User: Which surface does this antibody Fv cover on its target, a DUF6973 domain-containing protein from Bacillus?

Target: MNMAKAYYPSSTHNGKGDAFRHSYWNALMCKSIGCSNAKIVADNHERYNPGPQKEHDMDYYNNQKGRDMYQWRVHNGWSVSPQAMADNLRQDIRNGLLKYISYQYDSNGSLWWTNQ

Starting Fv: VH: DVQLQESGPSLVKPSQTLSLTCSVTGDSITNGFWSWIRKFPGNRLEYMGFVATEEFAVYNPSLKSRISITRDTSKNQYYLDLNSVTTEDTATYYCANVPGEYWGQGTLVTVSA VL: DIVLTQSPATLSVTPGNSVSLSCRASQSVSNYLHWYQQKSHESPRLLIKYASTLMSGIPSRFSGSGSGTDFTLSINSVETEDFGMYFCQQSKKLPFTFGGGTKLEIK

Computed backbone of the complex, before any changes:
């Protein structure tokens, strides 16, 4: 939460800060309880929180990307410290590998890649 | 130097709500996931649940609607509420982080008329 | 729920000897099996995570092995400070569950 504000201070709700927050939370959960359980917890959180389907689609996608990044780092023998994972996700966002909702062309919002 | 400390009553009457507090020092509770675990007489341990985000928690189905685990980031504390207790809820209650590297000292709660 | 069965329930040993404690799961937990020690009047202490990874600060006389359903905690040359309860815990499937424990006591 606090890292997302520091890295994306101008980000609004459903913006790139939210993309970081969801992916990072899932990476931390993988570290604490394993990615299978992290997915169950994250999916239950989405299922029991009402909201527009596009926000859920964004969150499901970004949650998975956080878990994928964790598993990739473990597979390669790289650090899974909170800072190393946060740095990886910031780069993933710069490279357009996560999604956010933009209201630029649609007052109801539309899904965009984080490099757009 | 993360430290956890349980506090709350040591005696609760049947049908009442058991309420415990875990105080966390040495780190922010927003940086981790926090659980309650209890040990019954006879050395049986039960994983009760953990708080994952703000007010979202994961519970052992055996405790169903009786359990609530919440947190207060301004106090750096998290809480256990267990409703409608019976003598079978008599146990030592521990707070611990997930995955269990740090534990409180435990507090014995007796449920008795 | 995944049931973890620990054996033996009690193990009496003379200090200096080596022992092995068993934990069997009712279904595969892959390597998501952890070992805790609890001495009298103390909180549980995580010894080994993910079947075989020794936690920082735990003496090297402790080791873990196994995967799937059969797991072993080994203690080479038991010391007097090792007496107490040992629990296994799985984190493969929610709810997380503990074994019934093995009491390690002086012979």
């Amino acid at each position: 939460m606090n890292m997302a504000k520091a890295y994306y201070p101008s980000s609004t709700h459903n913006g790139k800060g939210d993309a970081f927050r969801h992916s990072y939370w899932n990476a931390l959960m993988c570290k604490s309880i394993g990615c299978s359980n992290a997915k169950i917890v994250a999916d239950n959180h989405e299922r029991y929180n009402p909201g527009p389907q596009k926000e859920h689609d964004m969150d499901y996608y970004n949650n998975q990307k956080g878990r994928d990044m964790y598993q990739w780092r473990v597979h390669n023998g790289w650090s899974v410290s909170p800072q190393a994972m946060a740095d990886n996700l910031r780069q993933d966002i710069r490279n357009g590998l996560l999604k956010y909702i933009s209201y630029q062309y649609d007052s109801n919002g539309s899904l965009w890649w984080t490099n757009q | 130097d993360v430290q956890l400390q349980e506090s709350g009553p040591s005696l609760v009457k049947p049908s009442q709500t058991l309420s415990l507090t875990c105080s966390v020092t040495g780190d922010s509770i927003t940086n981790g996931f926090w659980s309650w675990i209890r040990k019954f007489p006879g050395n049986r341990l039960e994983y009760m649940g953990f708080v994952a985000t703000e007010e979202f928690a994961v519970y052992n189905p055996s405790l169903k609607s009786r359990i609530s685990i919440t947190r207060d980031t301004s106090k750096n504390q998290y809480y256990l509420d267990l409703n409608s207790v019976t003598t079978e809820d008599t146990a030592t209650y521990y707070c611990a982080n997930v995955p269990g590297e740090y534990w409180g000292q435990g507090t014995l709660v007796t449920v008795s008329a | 729920d995944i049931v973890l069965t620990q054996s033996p329930a009690t193990l009496s040993v003379t200090p200096g000897n080596s022992v092995s404690l068993s934990c069997r799961a009712s279904q595969s937990v892959s390597n998501y099996l952890h070992w805790y020690q609890q001495k009298s009047h103390e909180s549980p202490r995580l010894l080994i995570k993910y079947a075989s990874t020794l936690m920082s600060g735990i003496p090297s006389r402790f080791s873990g092995s196994g995967s799937g359903t059969d797991f072993t905690l080994s203690i080479n040359s038991v010391e007097t400070e090792d007496f107490g309860m040992y629990f296994c815990q799985q984190s493969k499937k929610l709810p997380f569950t503990f074994g019934g424990g093995t009491k390690l006591e002086i012979k």

Expert: It covers a helical patch, where the largely hydrophobic W25, L28, M29 and I33 lie alongside S32, N37, V41 and H45. Those are target residues; binder residues carry HC or LC for heavy or light chain, numbered sequentially along each. Every structure and verdict here comes from computation, with no affinity measured. Each variant is compared with the parent, the best design so far.

User: What does LC L94→Y do in CDR-L3?

Expert: It is computed to be unfavorable. The leucine rests against N37, whereas the tyrosine variant has no reliable pose. The ring may be too bulky there.

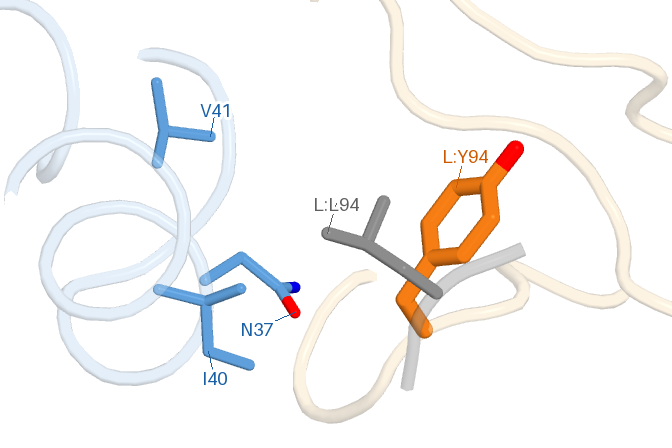
LC L94→Y near N37, I40 and V41, with the old side chain gray, the new one orange and target residues blue. These views use one predicted model apiece and draw its polar contacts as dashes; the discussion ignores those that don't recur across predictions.

User: And LC Y50→L in CDR-L2?

Expert: The modelled interface is essentially unchanged. The tyrosine only grazes K31 and the leucine makes no lasting contact, suggesting a peripheral position. The parent stays.

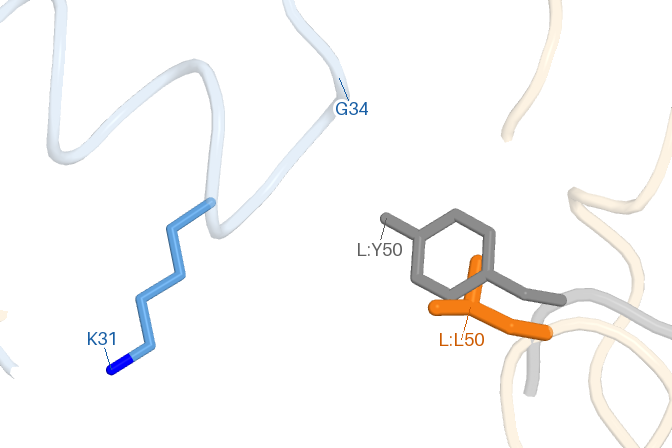
LC Y50→L with K31 and G34.

User: What about HC V58→M in CDR-H2?

Expert: The modelled interface deteriorates. Valine packs against V41, but with methionine the binding arrangement is uncertain. A short, branched side chain may fit better than a long, flexible one.

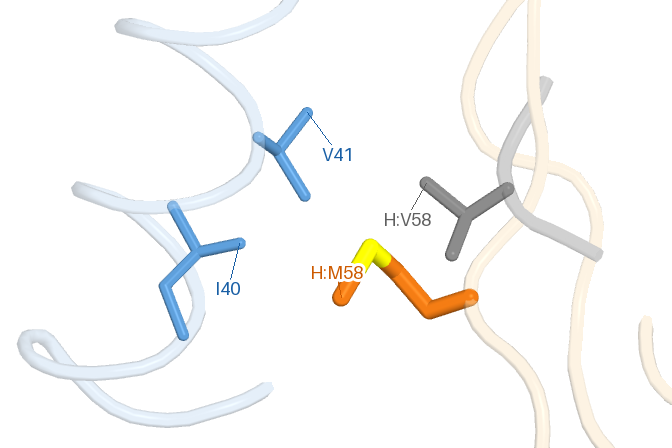
HC V58→M beside I40 and V41.

User: How does HC F33→W + HC F50→L fare?

Expert: This pair is computed to be strongly unfavorable. The CDR-H1 phenylalanine lies across W25, L28, M29 and S32, while the CDR-H2 one meets I33. The variant cannot be placed confidently. Enlarging one ring and removing the other may spoil the hydrophobic fit, though either could be responsible.

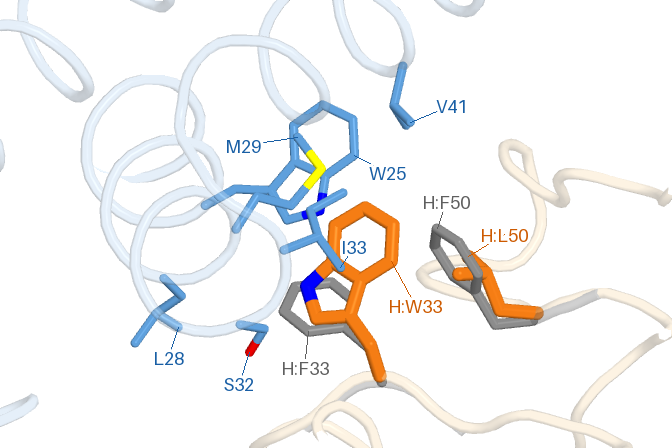
HC F33→W + HC F50→L, overlaid on the parent's pose, with W25, L28, M29, S32 and I33.

User: What happens with HC V98→E + LC L94→N?

Expert: The modelled interface deteriorates sharply. The CDR-H3 valine contacts S32 and the leucine N37, but no dependable pose emerges once both turn polar. Burying a glutamate's charge could be costly, although its effect isn't isolated.

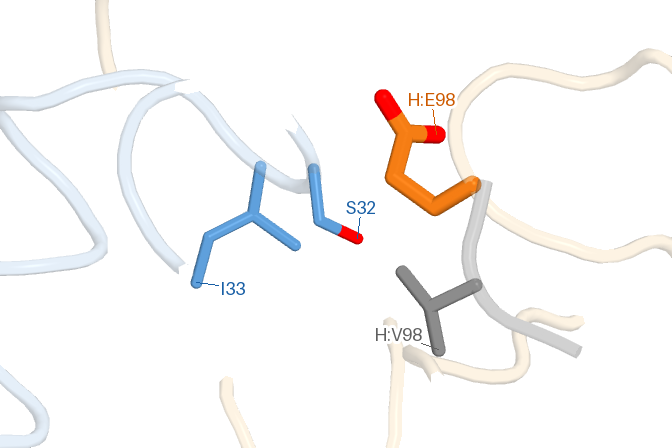
HC V98→E near S32 and I33.

User: And HC P99→T in CDR-H3?

Expert: The swap is computed to be favorable. Proline hardly reaches S32; threonine packs against it, and neighboring HC V98 gains contact with I33. Removing proline's backbone constraint may let the loop settle closer. This becomes the parent.

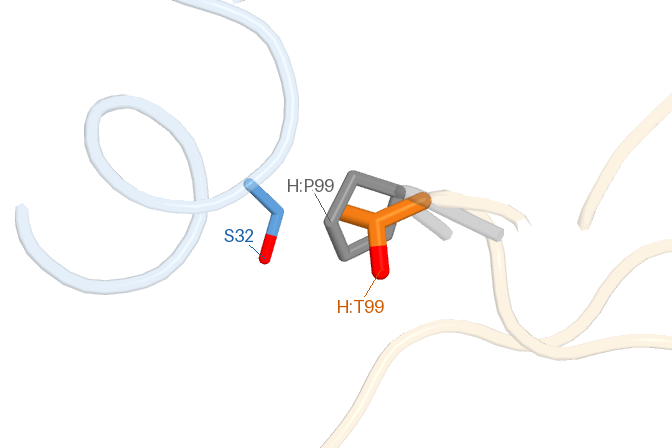
HC P99→T beside S32.

User: What comes of HC A52→V + HC F56→Y in CDR-H2?

Expert: The modelled interface improves, and both swaps carry forward. Valine packs on W25 and M29, which the parent's alanine only brushes. Tyrosine keeps the ring's contacts with V41 and H45, loses N44, and hydrogen-bonds to the V41 backbone. Elsewhere, HC F33 releases S32 and HC T53 releases W25. Fuller packing and the new bond plausibly outweigh those losses, but neither swap can claim sole credit.

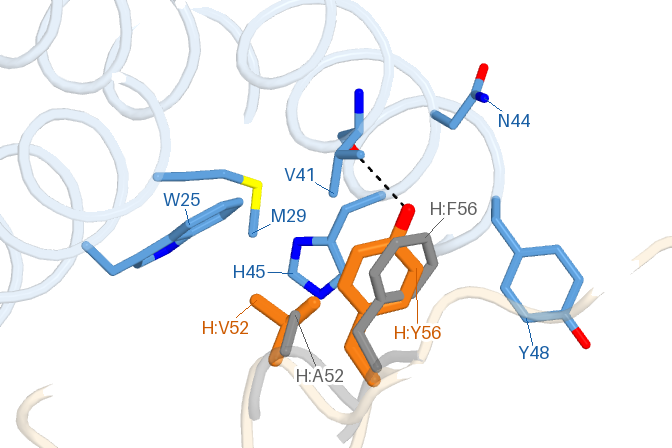
HC A52→V + HC F56→Y with W25, M29, V41, N44 and H45.

User: How about HC G32→D + LC S91→R?

Expert: Together they are computed to be favorable, giving a new parent. In CDR-H1, aspartate skims the target's S32 where glycine had no steady contact. In CDR-L3, arginine retains serine's backbone hydrogen bond to N37 and adds a bond to the S32 backbone. Its long reach and hydrogen-bond donors suit that role, though the aspartate may contribute too.

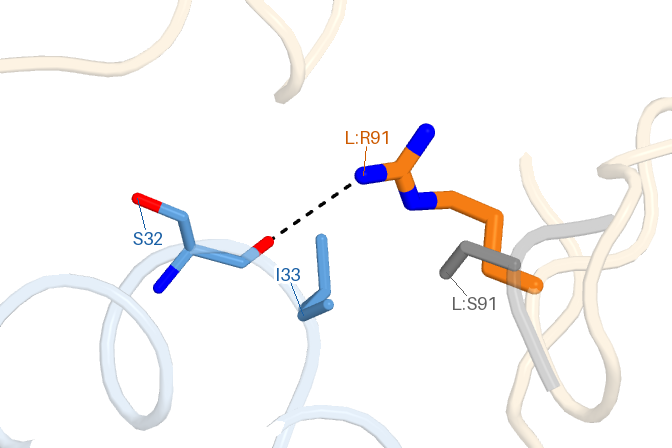
LC S91→R near S32 and I33.

User: What does HC V52→G + HC T99→E do?

Expert: The modelled interface deteriorates substantially. Glutamate keeps the S32 contact and forms a salt bridge with K31, but glycine gives up valine's packing on W25 and M29. HC Y56 also loses its bond to V41, and HC V98 leaves I33. The salt bridge and some new packing by HC F33, HC F50 and HC E54 apparently cannot compensate.

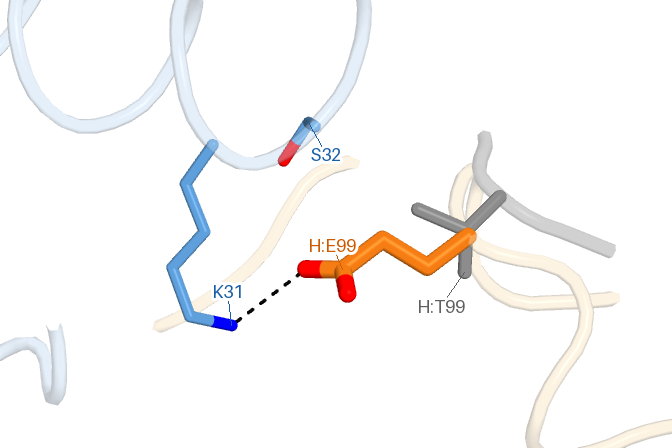
HC T99→E with K31 and S32.

User: And LC K92→Y + LC F96→G in CDR-L3?

Expert: That variant is computed to be highly unfavorable, and its pose is unresolved. In the parent, the lysine's backbone bonds to N37 and the phenylalanine covers I33. Removing the ring could leave a hydrophobic gap, but the tyrosine may also interfere.

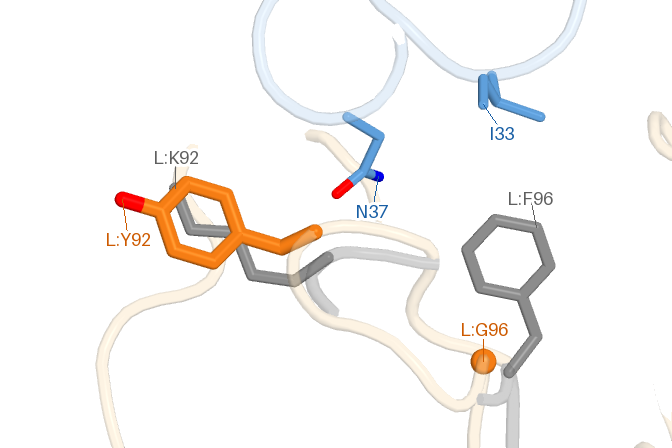
LC K92→Y + LC F96→G with I33 and N37.

User: What about LC K92→N?

Expert: It is computed to be about neutral, so the parent keeps lysine. Both residues bond to N37 through their own backbone, which probably explains why this side-chain change is tolerated.

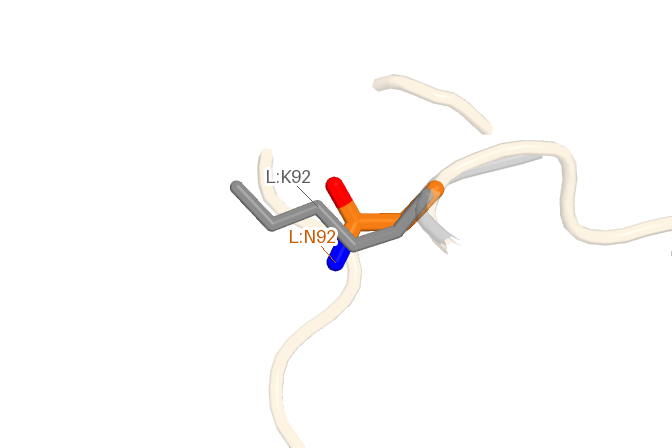
LC K92→N, with no target residue close enough to draw.

User: How does HC V52→I + HC Y56→E turn out?

Expert: The modelled interface deteriorates. Isoleucine holds W25 but loses M29. Glutamate touches and hydrogen-bonds to H45, yet gives up both the packing and the bond at V41. LC L94 picks up N37, but the thinner hydrophobic coverage seems to matter more.

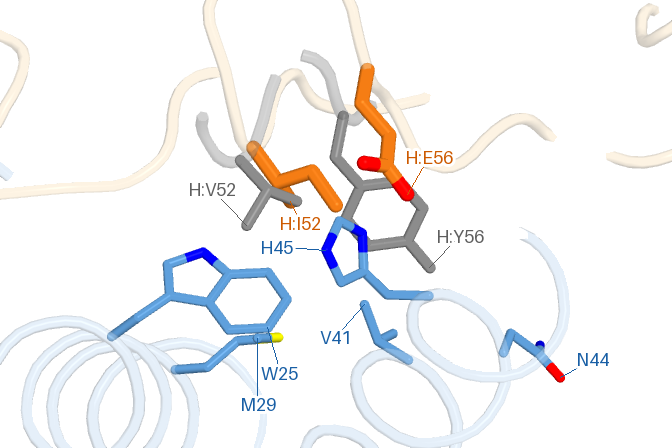
HC V52→I + HC Y56→E with W25, M29, V41 and H45.

User: What follows from HC F33→Y?

Expert: The added hydroxyl is computed to be unfavorable. Tyrosine still packs on L28 and M29 but trades packing on W25 for a hydrogen bond to its backbone. HC V98 loses I33, while LC L94 gains N37. Accommodating a polar group here may shift the fit, so an extra hydrogen bond need not help.

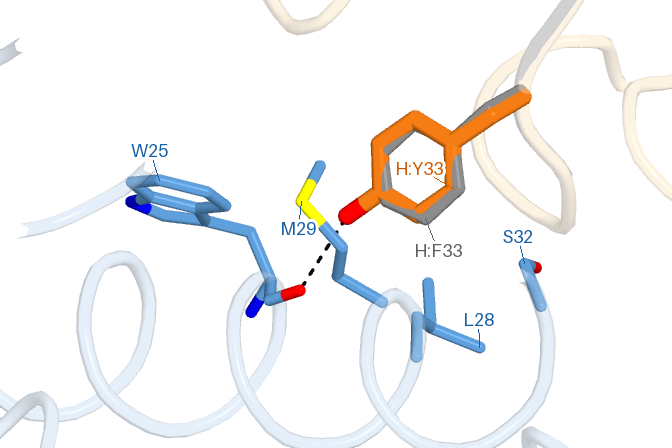
HC F33→Y among W25, L28, M29 and S32.

User: And HC N31→V + HC V52→W?

Expert: The modelled interface deteriorates markedly. The CDR-H1 valine contacts P82 just as asparagine does. Tryptophan keeps W25 but meets L28 instead of M29, and HC Y56 loses its hold on V41, touching W25 instead. HC F33 regains S32. The large indole may displace its neighbors, though it isn't tested alone.

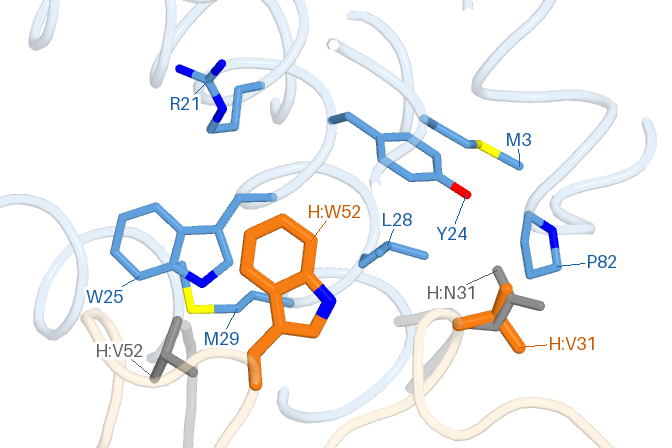
HC N31→V + HC V52→W with W25, L28, M29 and P82.

User: What about HC V52→Q + LC L94→P?

Expert: These swaps are computed to be very unfavorable, leaving no trustworthy pose. Polar glutamine replaces the valine against W25 and M29, and proline replaces a leucine that only grazes N37 and V41. A hydrophobic mismatch, a distorted CDR-L3 or both could be the cause.

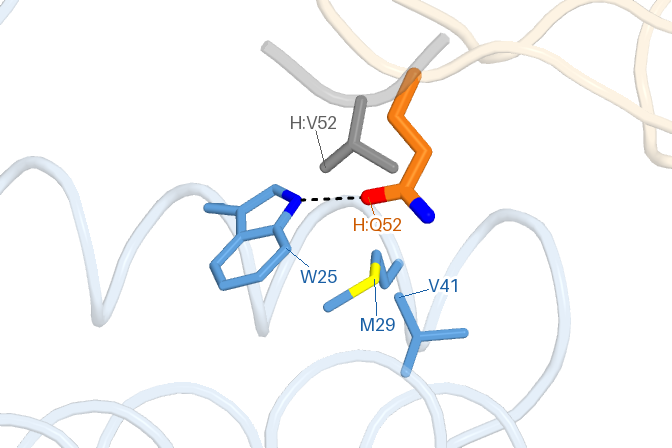
HC V52→Q near W25, M29 and V41.

User: How does LC R91→N + LC F96→H compare?

Expert: The modelled interface deteriorates. The shorter asparagine preserves the backbone bond to N37 but loses the one to S32, and histidine scarcely touches I33, where phenylalanine packs. A new hydrogen bond from HC N31 to Y24 apparently fails to offset this.

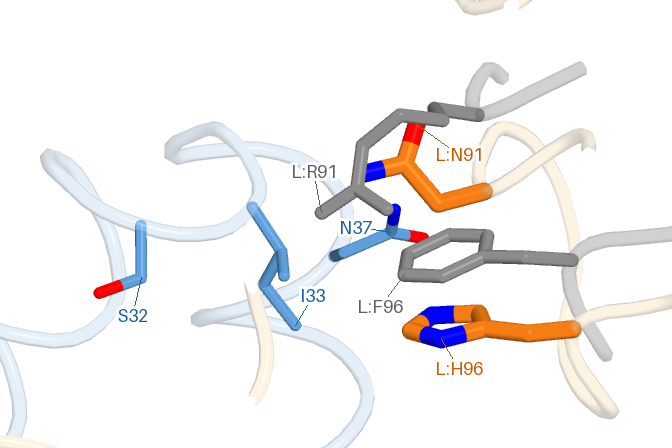
LC R91→N + LC F96→H with S32, I33 and N37.

User: Which design is best overall?

Expert: The one carrying HC G32→D + HC A52→V + HC F56→Y + HC P99→T + LC S91→R. It is computed to be far more favorable than the start, with moderate confidence in its interface.

Its sequence: VH: DVQLQESGPSLVKPSQTLSLTCSVTGDSITNDFWSWIRKFPGNRLEYMGFVVTEEYAVYNPSLKSRISITRDTSKNQYYLDLNSVTTEDTATYYCANVTGEYWGQGTLVTVSA VL: DIVLTQSPATLSVTPGNSVSLSCRASQSVSNYLHWYQQKSHESPRLLIKYASTLMSGIPSRFSGSGSGTDFTLSINSVETEDFGMYFCQQRKKLPFTFGGGTKLEIK

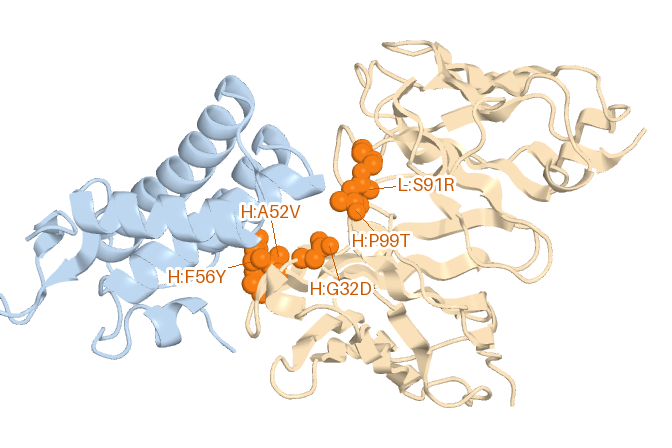
The whole final complex, with the target pale blue, the binder pale orange and side chains that differ from the start as orange spheres.

User: So what does this target want from a binder?

Expert: The predictions favor closely fitted hydrophobic side chains: HC F33 over W25, L28 and M29, compact HC V52 against W25 and M29, HC V58 on V41, and HC V98 and LC F96 on I33. They also favor HC T99 beside S32, and side chains that reach the target's backbone, HC Y56 at V41 and LC R91 at S32. The backbones of LC R91 and LC K92 hold N37. Several of these preferences rest on paired swaps.

They argue against tyrosine at HC 33 or LC 94, methionine at HC 58, and, more tentatively, making HC 52 tiny, bulky or polar. Above all, they disfavor giving up hydrophobic packing for a new hydrogen bond or salt bridge.